Redesigning an antibody Fv against a bacterial UPF0235 protein

The target, UPF0235 protein E6J61_01705 from a Deltaproteobacteria bacterium: MGNDLELRIRAQPGARQTEVNGLHGELLKIRVRARAIEGAANEALLEFLADELQVPRGRCELVSGEKHREKRILVREAPRAHCESVLARWAAQGRTSS

The starting antibody Fv: VH: QVQLVQSGAEVKKPGSSVKVSCKASGGTYNNYRISWVRQAPGQGLEWMGWIIMGNGTTNYAQKFQGRVIITADESSNTAYMELNSLKSEDTAVYYCAKSGLFFYEFLDDDDDEDYFIWGQGTMVTVSS VL: DIVLTQTPLSLPVSLGDQASISCRSSQSVVEIFGYTYLHWYLQKPGQSPKLLIYKASKRASGVPDRFSGSGSGTDFTLKISRVEAEDLGVYFCSQDNFGTPMTFGAGTKLELK

Binder residues are marked HC (heavy chain) or LC (light chain) and numbered sequentially along each chain; unmarked residues are the target's. Nothing here was measured: the structures and outcomes all came from structure prediction.

The site combined an exposed strand, a helix running from Arg80 to Arg95, and a loop carrying Glu26. In the starting model, CDR-H3 paired its backbone with Asp4, Glu6 and Arg8, and laid aromatic side chains against a leucine-rich surface between strands and helix. CDR-H1 and CDR-H2 met the helix, while the light chain faced Arg8, Glu26 and Glu70 to Arg72. Each trial was compared with the parent, meaning the best design up to that point.

1. Alanine in place of HC Phe102, with arginine in place of HC Glu105, was predicted to weaken binding greatly. HC Ala102 still touched Glu26 but lost the backbone hydrogen bond to Arg8. HC Arg105 kept its backbone pairing with Glu6 and gave up the salt bridge to Arg8. The pose shifted, and either substitution could have been responsible.

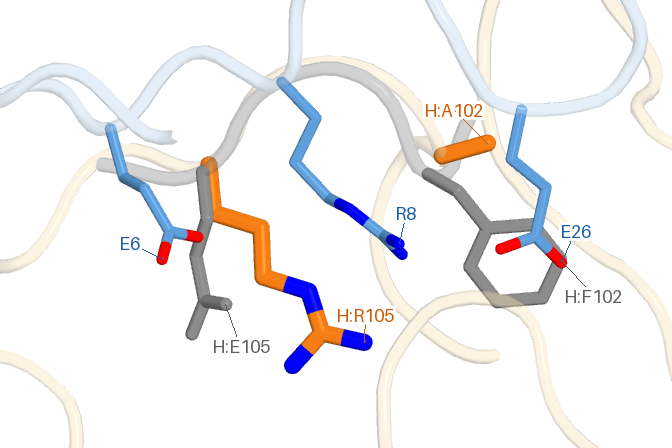
Arginine at HC 105 and alanine at HC 102 near Glu6, Arg8 and Glu26, with old side chains gray, new ones orange and target residues blue. Dashes in these pictures mark polar contacts in a single prediction; the description keeps to bonds found in a majority of the models.

2. Leucine in place of HC Thr57, proline in place of HC Phe102 and tryptophan in place of HC Phe106 were flagged for a predicted affinity loss. The tryptophan left Leu87 but reached Asp4, Ala78 and Cys83 and hydrogen-bonded to Glu84. The leucine only grazed Gly25. The proline lost contact with Glu26, so removing that ring may have outweighed any gains. The parent stayed.

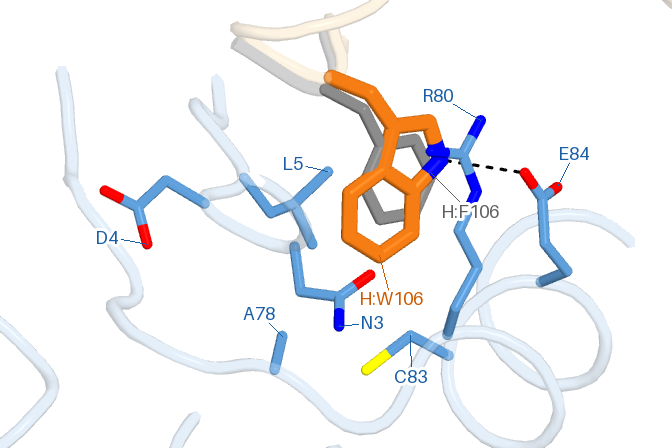
Tryptophan at HC 106 among Asn3, Asp4, Leu5, Ala78, Arg80, Cys83 and Glu84.

3. Introducing leucine in place of HC Thr57 and aspartate in place of LC Tyr35 increased the predicted affinity. In CDR-L1, the tyrosine had hydrogen-bonded to Glu6 and leaned on Arg8; the aspartate instead formed a salt bridge with Arg72. An acid plausibly suited this arginine-bearing surface. The leucine, in CDR-H2, only brushed Gly25 and Ser97, though its share could not be separated. This design became the parent.

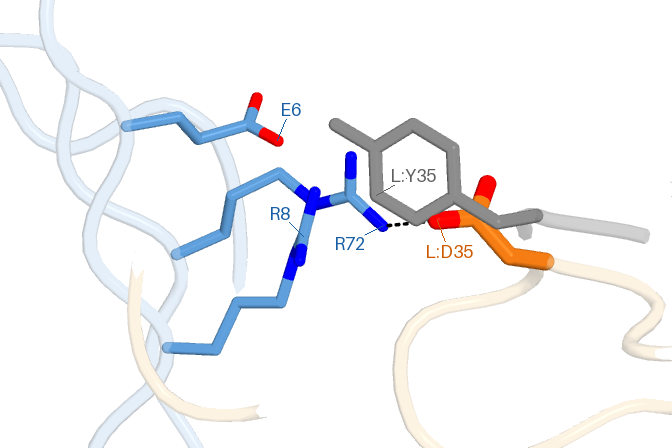
Aspartate at LC 35 beside Glu6, Arg8 and Arg72.

4. Put simply, glutamate in place of HC Thr28, aspartate in place of HC Phe106 and tyrosine in place of LC Phe98 were predicted to make the binder stick far less tightly. The model could not place this variant reliably, leaving no new contacts to read. HC Phe106 had rested against Leu5, Glu84 and Leu87, and a small acid would probably be unwelcome among leucines and another acid.

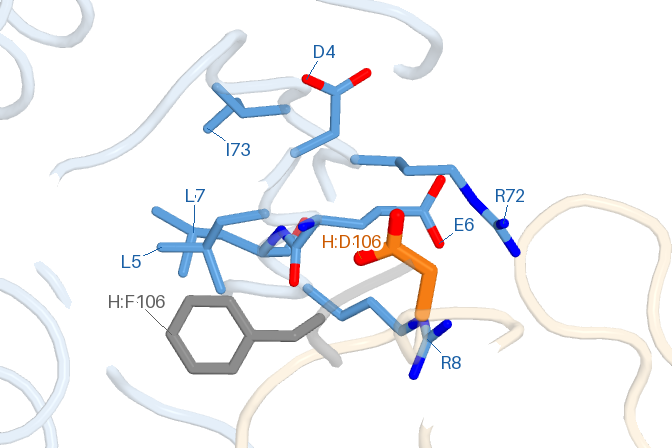
Aspartate at HC 106, laid onto the parent's pose, with Asp4 to Arg8, Arg72 and Ile73.

5. Valine in place of HC Phe103 and tyrosine in place of LC Phe98 yielded a much looser binder in the model. HC Phe103 had filled a hydrophobic pocket lined by Leu23, Leu28, Leu87 and Ala91. Valine kept the backbone bond to Arg8 but reached only Leu28, probably leaving the pocket underfilled. In CDR-L3, the tyrosine hardly met Glu26, where phenylalanine had contacted both Glu26 and Leu27.

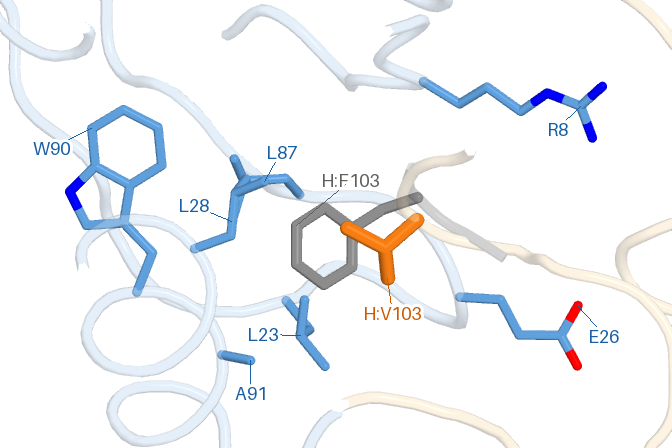
Valine at HC 103 with Arg8, Leu23, Glu26, Leu28, Leu87, Trp90 and Ala91.

6. Relative to the parent, leucine in place of HC Phe103 and threonine in place of HC Asp108 greatly weakened the predicted association. Leucine covered much of the pocket but missed Leu87, as did the nearby HC Phe106, and the threonine largely let go of Asn3. Hydrophobicity alone seemed insufficient at HC 103; the reach of a flat ring may have mattered too.

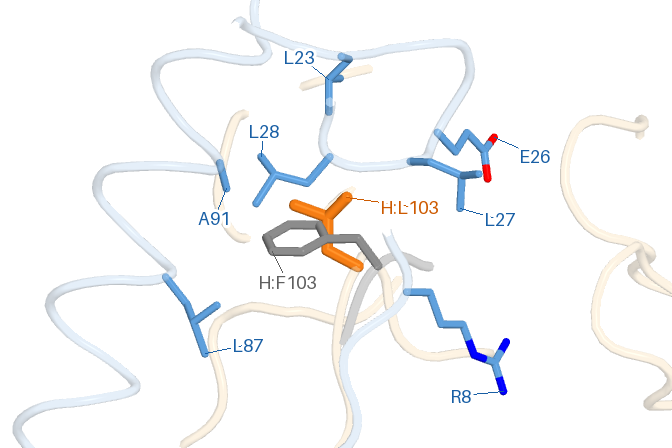
Leucine at HC 103 with Arg8, Leu23, Glu26, Leu27, Leu28, Leu87 and Ala91.

7. Tryptophan in place of HC Tyr104, with tyrosine in place of HC Glu105, sharply weakened predicted binding. The tryptophan contacted Leu5 and Leu87 just as its predecessor had. HC Tyr105 traded the Arg8 salt bridge for a hydrogen bond to Glu6. Meanwhile HC Phe102 lost its bond to Arg8 and HC Phe106 left Leu87, suggesting that the added bulk disturbed the loop's seating.

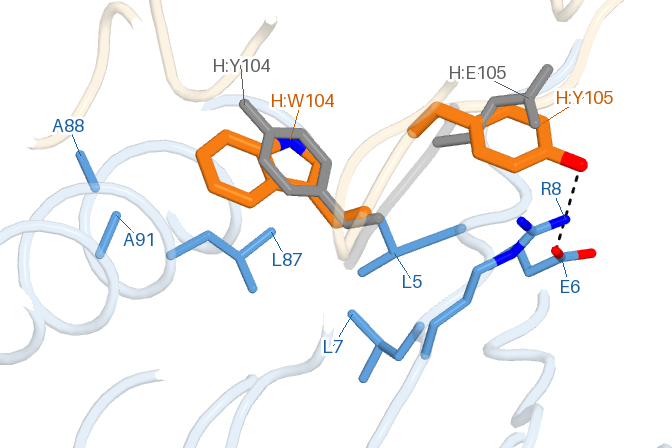
Tryptophan at HC 104 and tyrosine at HC 105 with Leu5 to Arg8, Leu87, Ala88 and Ala91.

8. Leucine in place of HC Asn31, lysine in place of HC Glu105 and tryptophan in place of HC Phe106 were flagged for a predicted affinity gain. The leucine added Leu87 to its helix contacts with Ala88 and Ala91. The tryptophan again spread to Asp4, Ala78 and Cys83 and donated a hydrogen bond to Glu84, which phenylalanine cannot do. Lysine gave up the Arg8 salt bridge but removed a like-charge encounter with Glu6. Although LC Asp35 lost its bridge to Arg72, all three were carried forward, their individual shares unknown.

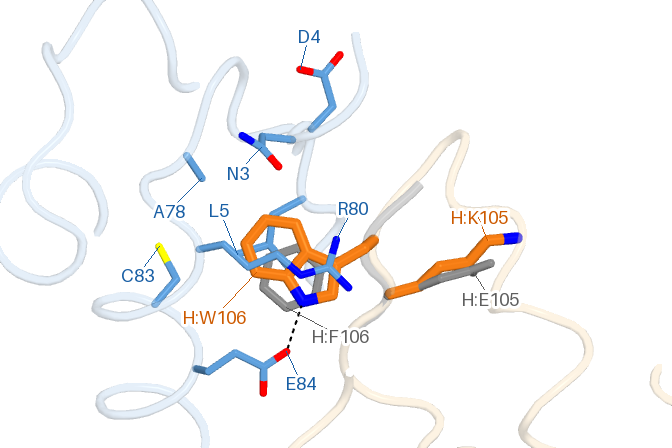
Tryptophan at HC 106 and lysine at HC 105, shown with Asn3, Asp4, Leu5, Ala78, Arg80, Cys83 and Glu84.

9. Introducing proline in place of HC Phe102, aspartate in place of LC Glu31 and glutamine in place of LC Phe98 decreased the predicted affinity. HC Phe102 had spanned Arg8, Glu26 and Leu27, whereas proline kept only Glu26, and the glutamine scarcely reached that residue. A new salt bridge from LC Asp31 to Arg8 apparently could not make up for the missing rings.

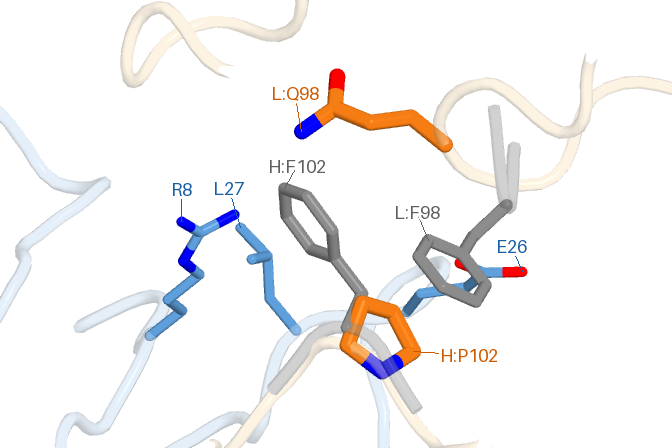
Proline at HC 102 and glutamine at LC 98 near Arg8, Glu26 and Leu27.

10. Put simply, histidine in place of HC Asn30, aspartate in place of HC Phe102 and lysine in place of HC Leu107 were expected to make the binder stick less tightly. The histidine swapped a backbone hydrogen bond to Glu84 for contact with Ala88. The aspartate left Arg8 and Leu27 and put its negative charge beside Glu26, a likely penalty. The lysine still paired with Asp4 but lost leucine's contact with Glu6.

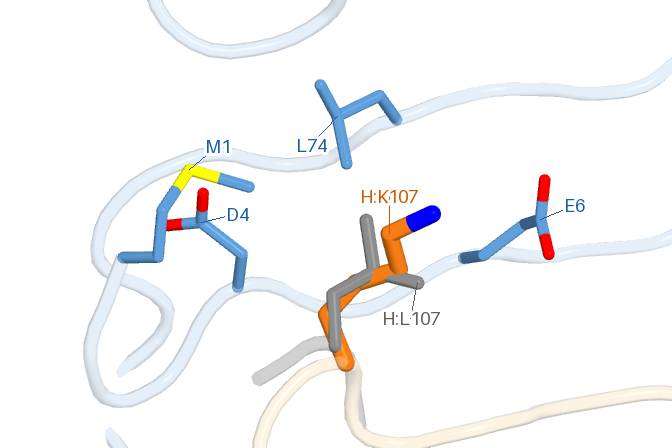
Lysine at HC 107 with Met1, Asp4, Glu6 and Leu74.

11. Serine in place of HC Gly56 and tryptophan in place of LC Tyr37 yielded a binder predicted to be about equivalent to the parent. The glycine's faint contact with Arg95 disappeared, and the tyrosine's hydrogen bond to Arg8 became a glancing touch. That bond seemed to contribute little. Neither substitution was kept.

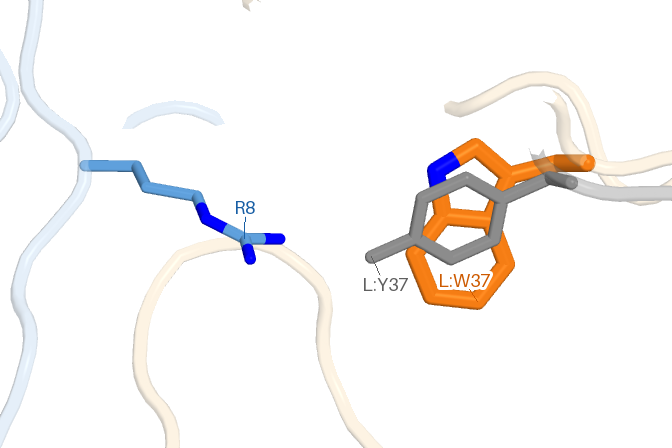
Tryptophan at LC 37 beside Arg8.

12. Relative to the parent, leucine in place of HC Asn30, arginine in place of HC Lys105 and isoleucine in place of LC Phe33 weakened the modelled association. LC Phe33 had lain across Arg8, Glu70, Lys71 and Arg72, whose long side chains can cradle a ring; isoleucine met only Glu6, a plausible source of the loss. HC Leu30 exchanged the Glu84 bond for contact with Ala88, while HC Arg105 preserved the backbone pairing.

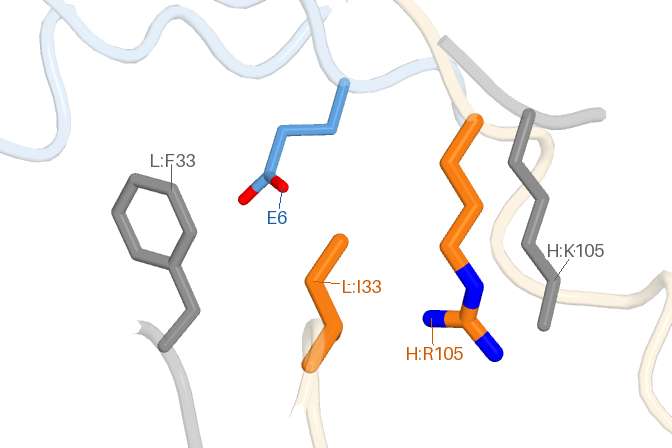
Isoleucine at LC 33 and arginine at HC 105 with Glu6, the old binder laid onto the new pose.

13. Serine in place of HC Tyr29, alanine in place of HC Asp112 and valine in place of LC Ile32 improved predicted binding. The tyrosine had only skimmed Arg80 and Glu84, whereas the small serine hydrogen-bonded to Glu84, the clearest local gain. Valine kept the Glu70 contact, and HC 112 stayed clear of the target, so contacts did not explain any effect there. HC Leu57 also settled against Arg95. This became the parent.

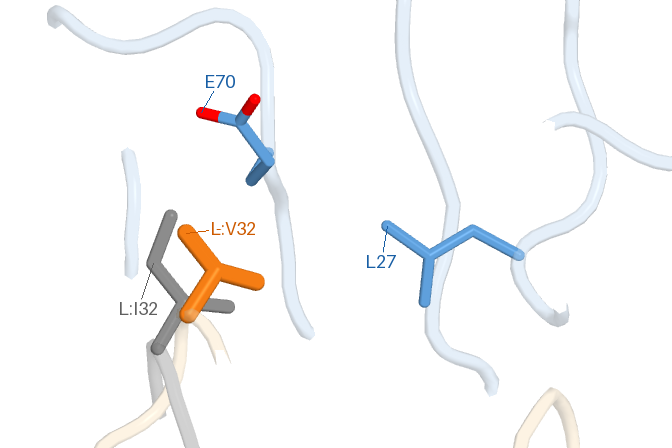
Valine at LC 32 near Leu27 and Glu70.

14. Leucine in place of HC Gly54, valine in place of HC Leu107 and tyrosine in place of LC Phe33 were flagged for a predicted affinity loss. The leucine gained Ala88, Ala91 and Ala92, and the tyrosine left Leu27 but hydrogen-bonded to the Ile9 backbone. Valine lost Glu6. CDR-H1 also lost its hydrogen bonds to Arg80 and Glu84, perhaps because bulk at HC 54 nudged it off the helix.

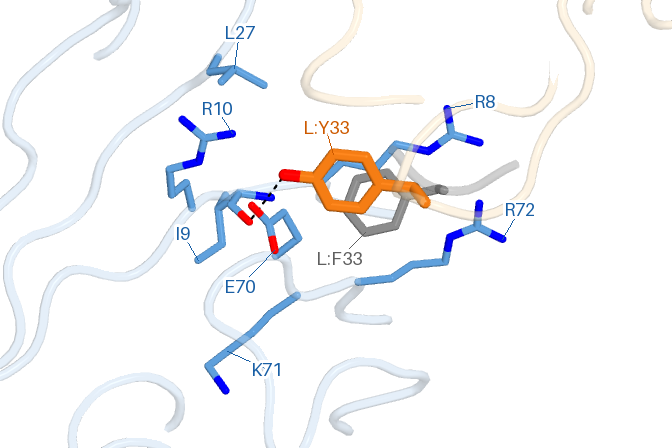
Tyrosine at LC 33 with Arg8, Ile9, Arg10, Leu27 and Glu70 to Arg72.

15. Introducing threonine in place of HC Tyr104 and phenylalanine in place of LC Tyr37 left the predicted affinity about unchanged. Threonine kept Leu87 but not Leu5, and phenylalanine lacked the hydroxyl to bond with Arg8. Neither the ring at HC 104 nor that hydroxyl appeared essential. The parent was retained.

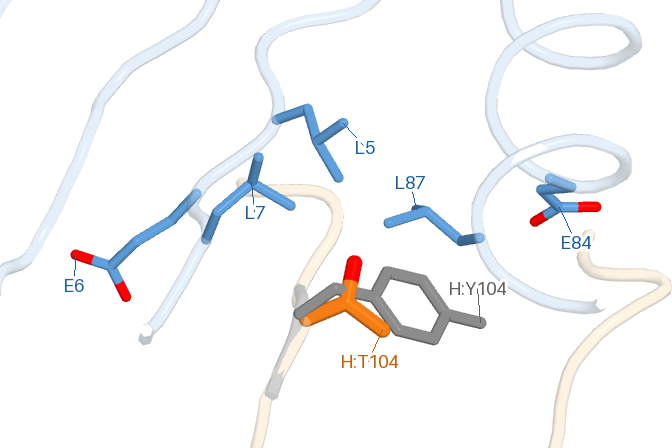
Threonine at HC 104 with Leu5, Glu6, Leu7, Glu84 and Leu87.

16. Put simply, isoleucine in place of HC Leu31, asparagine in place of HC Leu57 and leucine in place of HC Phe103 made the modelled binder stick less tightly. HC Leu103 fell short of Leu87 and Ala91 and lost the backbone bond to Glu26. The isoleucine traded Leu87 for Ala91, and the asparagine only brushed Arg95. A looser hydrophobic grip on the helix was the likely cost.

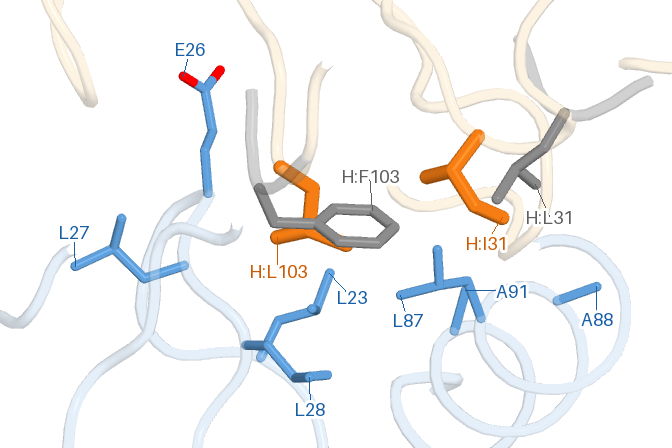
Leucine at HC 103 and isoleucine at HC 31 with Leu23, Glu26 to Leu28, Leu87, Ala88 and Ala91.

17. Phenylalanine in place of HC Gly54, tyrosine in place of HC Phe103 and isoleucine in place of HC Tyr104 yielded a looser binder in the prediction. HC Tyr103 lost Leu87 and Ala91, possibly because its hydroxyl suited the greasy pocket poorly. HC Phe54 took up those residues, but CDR-H1 again loosened, losing a Glu84 bond and an Ala88 contact. The isoleucine kept Leu87 and exchanged Leu5 for Leu7.

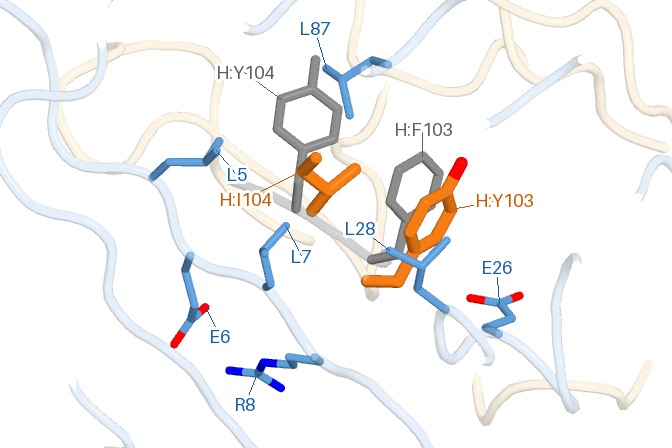
Tyrosine at HC 103 and isoleucine at HC 104 with Leu5 to Arg8, Glu26, Leu28 and Leu87.

18. Relative to the parent, histidine in place of HC Leu31, asparagine in place of LC Phe98 and glutamate in place of LC Gly99 greatly weakened the predicted association. The histidine moved from Leu87 toward Glu84, and CDR-H1 lost its hydrogen bonds to the helix. The asparagine left Glu26 for Leu23 and the Gly25 backbone, while the glutamate bonded to His24 and Lys29. These gains were probably outweighed, especially as LC Glu31 and LC Asp35 now sat near the like-charged Glu26.

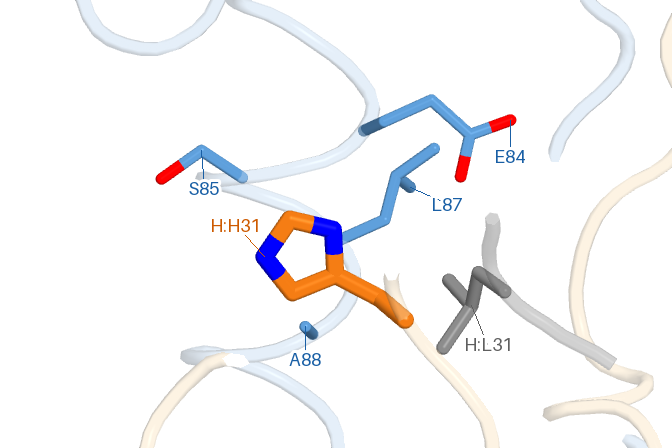
Histidine at HC 31 with Glu84, Ser85, Leu87 and Ala88.

The best design overall came from trial 13 and also carried the substitutions of trials 3 and 8. Its interface was modelled with confidence, and it was predicted to bind far better than the starting Fv.

Its sequence: VH: QVQLVQSGAEVKKPGSSVKVSCKASGGTSNLYRISWVRQAPGQGLEWMGWIIMGNGLTNYAQKFQGRVIITADESSNTAYMELNSLKSEDTAVYYCAKSGLFFYKWLDDDDAEDYFIWGQGTMVTVSS VL: DIVLTQTPLSLPVSLGDQASISCRSSQSVVEVFGDTYLHWYLQKPGQSPKLLIYKASKRASGVPDRFSGSGSGTDFTLKISRVEAEDLGVYFCSQDNFGTPMTFGAGTKLELK

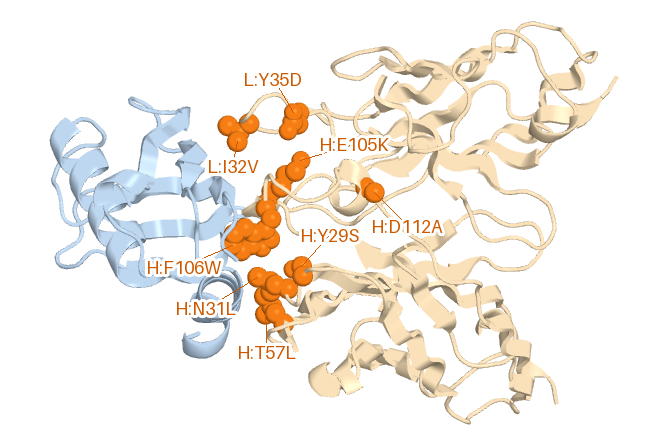
The final complex, with the target pale blue, the binder pale orange and the side chains that differ from the start as orange spheres.

For this target, the predictions favored a CDR-H3 whose backbone paired with Asp4, Glu6 and Arg8, anchored by phenylalanine at HC 103 in the pocket of Leu23, Leu27, Leu28, Leu87 and Ala91. They also favored phenylalanine at HC 102, LC 33 and LC 98, and leucine at HC 107. Every replacement at these positions accompanied a predicted loss, though always alongside other substitutions. Tryptophan at HC 106 and lysine at HC 105 fared well in combination with leucine at HC 31.

Along the helix, the favored pattern was small polar residues at HC 28 to 30 for Arg80 and Glu84, leucine at HC 31 for Leu87 and Ala88, and leucine at HC 57 against Arg95. Salt bridges edged the final interface, from HC Arg33 to Glu26, HC Asp109 to Arg80 and LC Asp35 to Arg8. LC 37 accepted other aromatics, and HC 104 tolerated threonine. The predictions argued against bulk at HC 54, acids at HC 102 or HC 106, and giving up a well-seated ring for a new polar contact.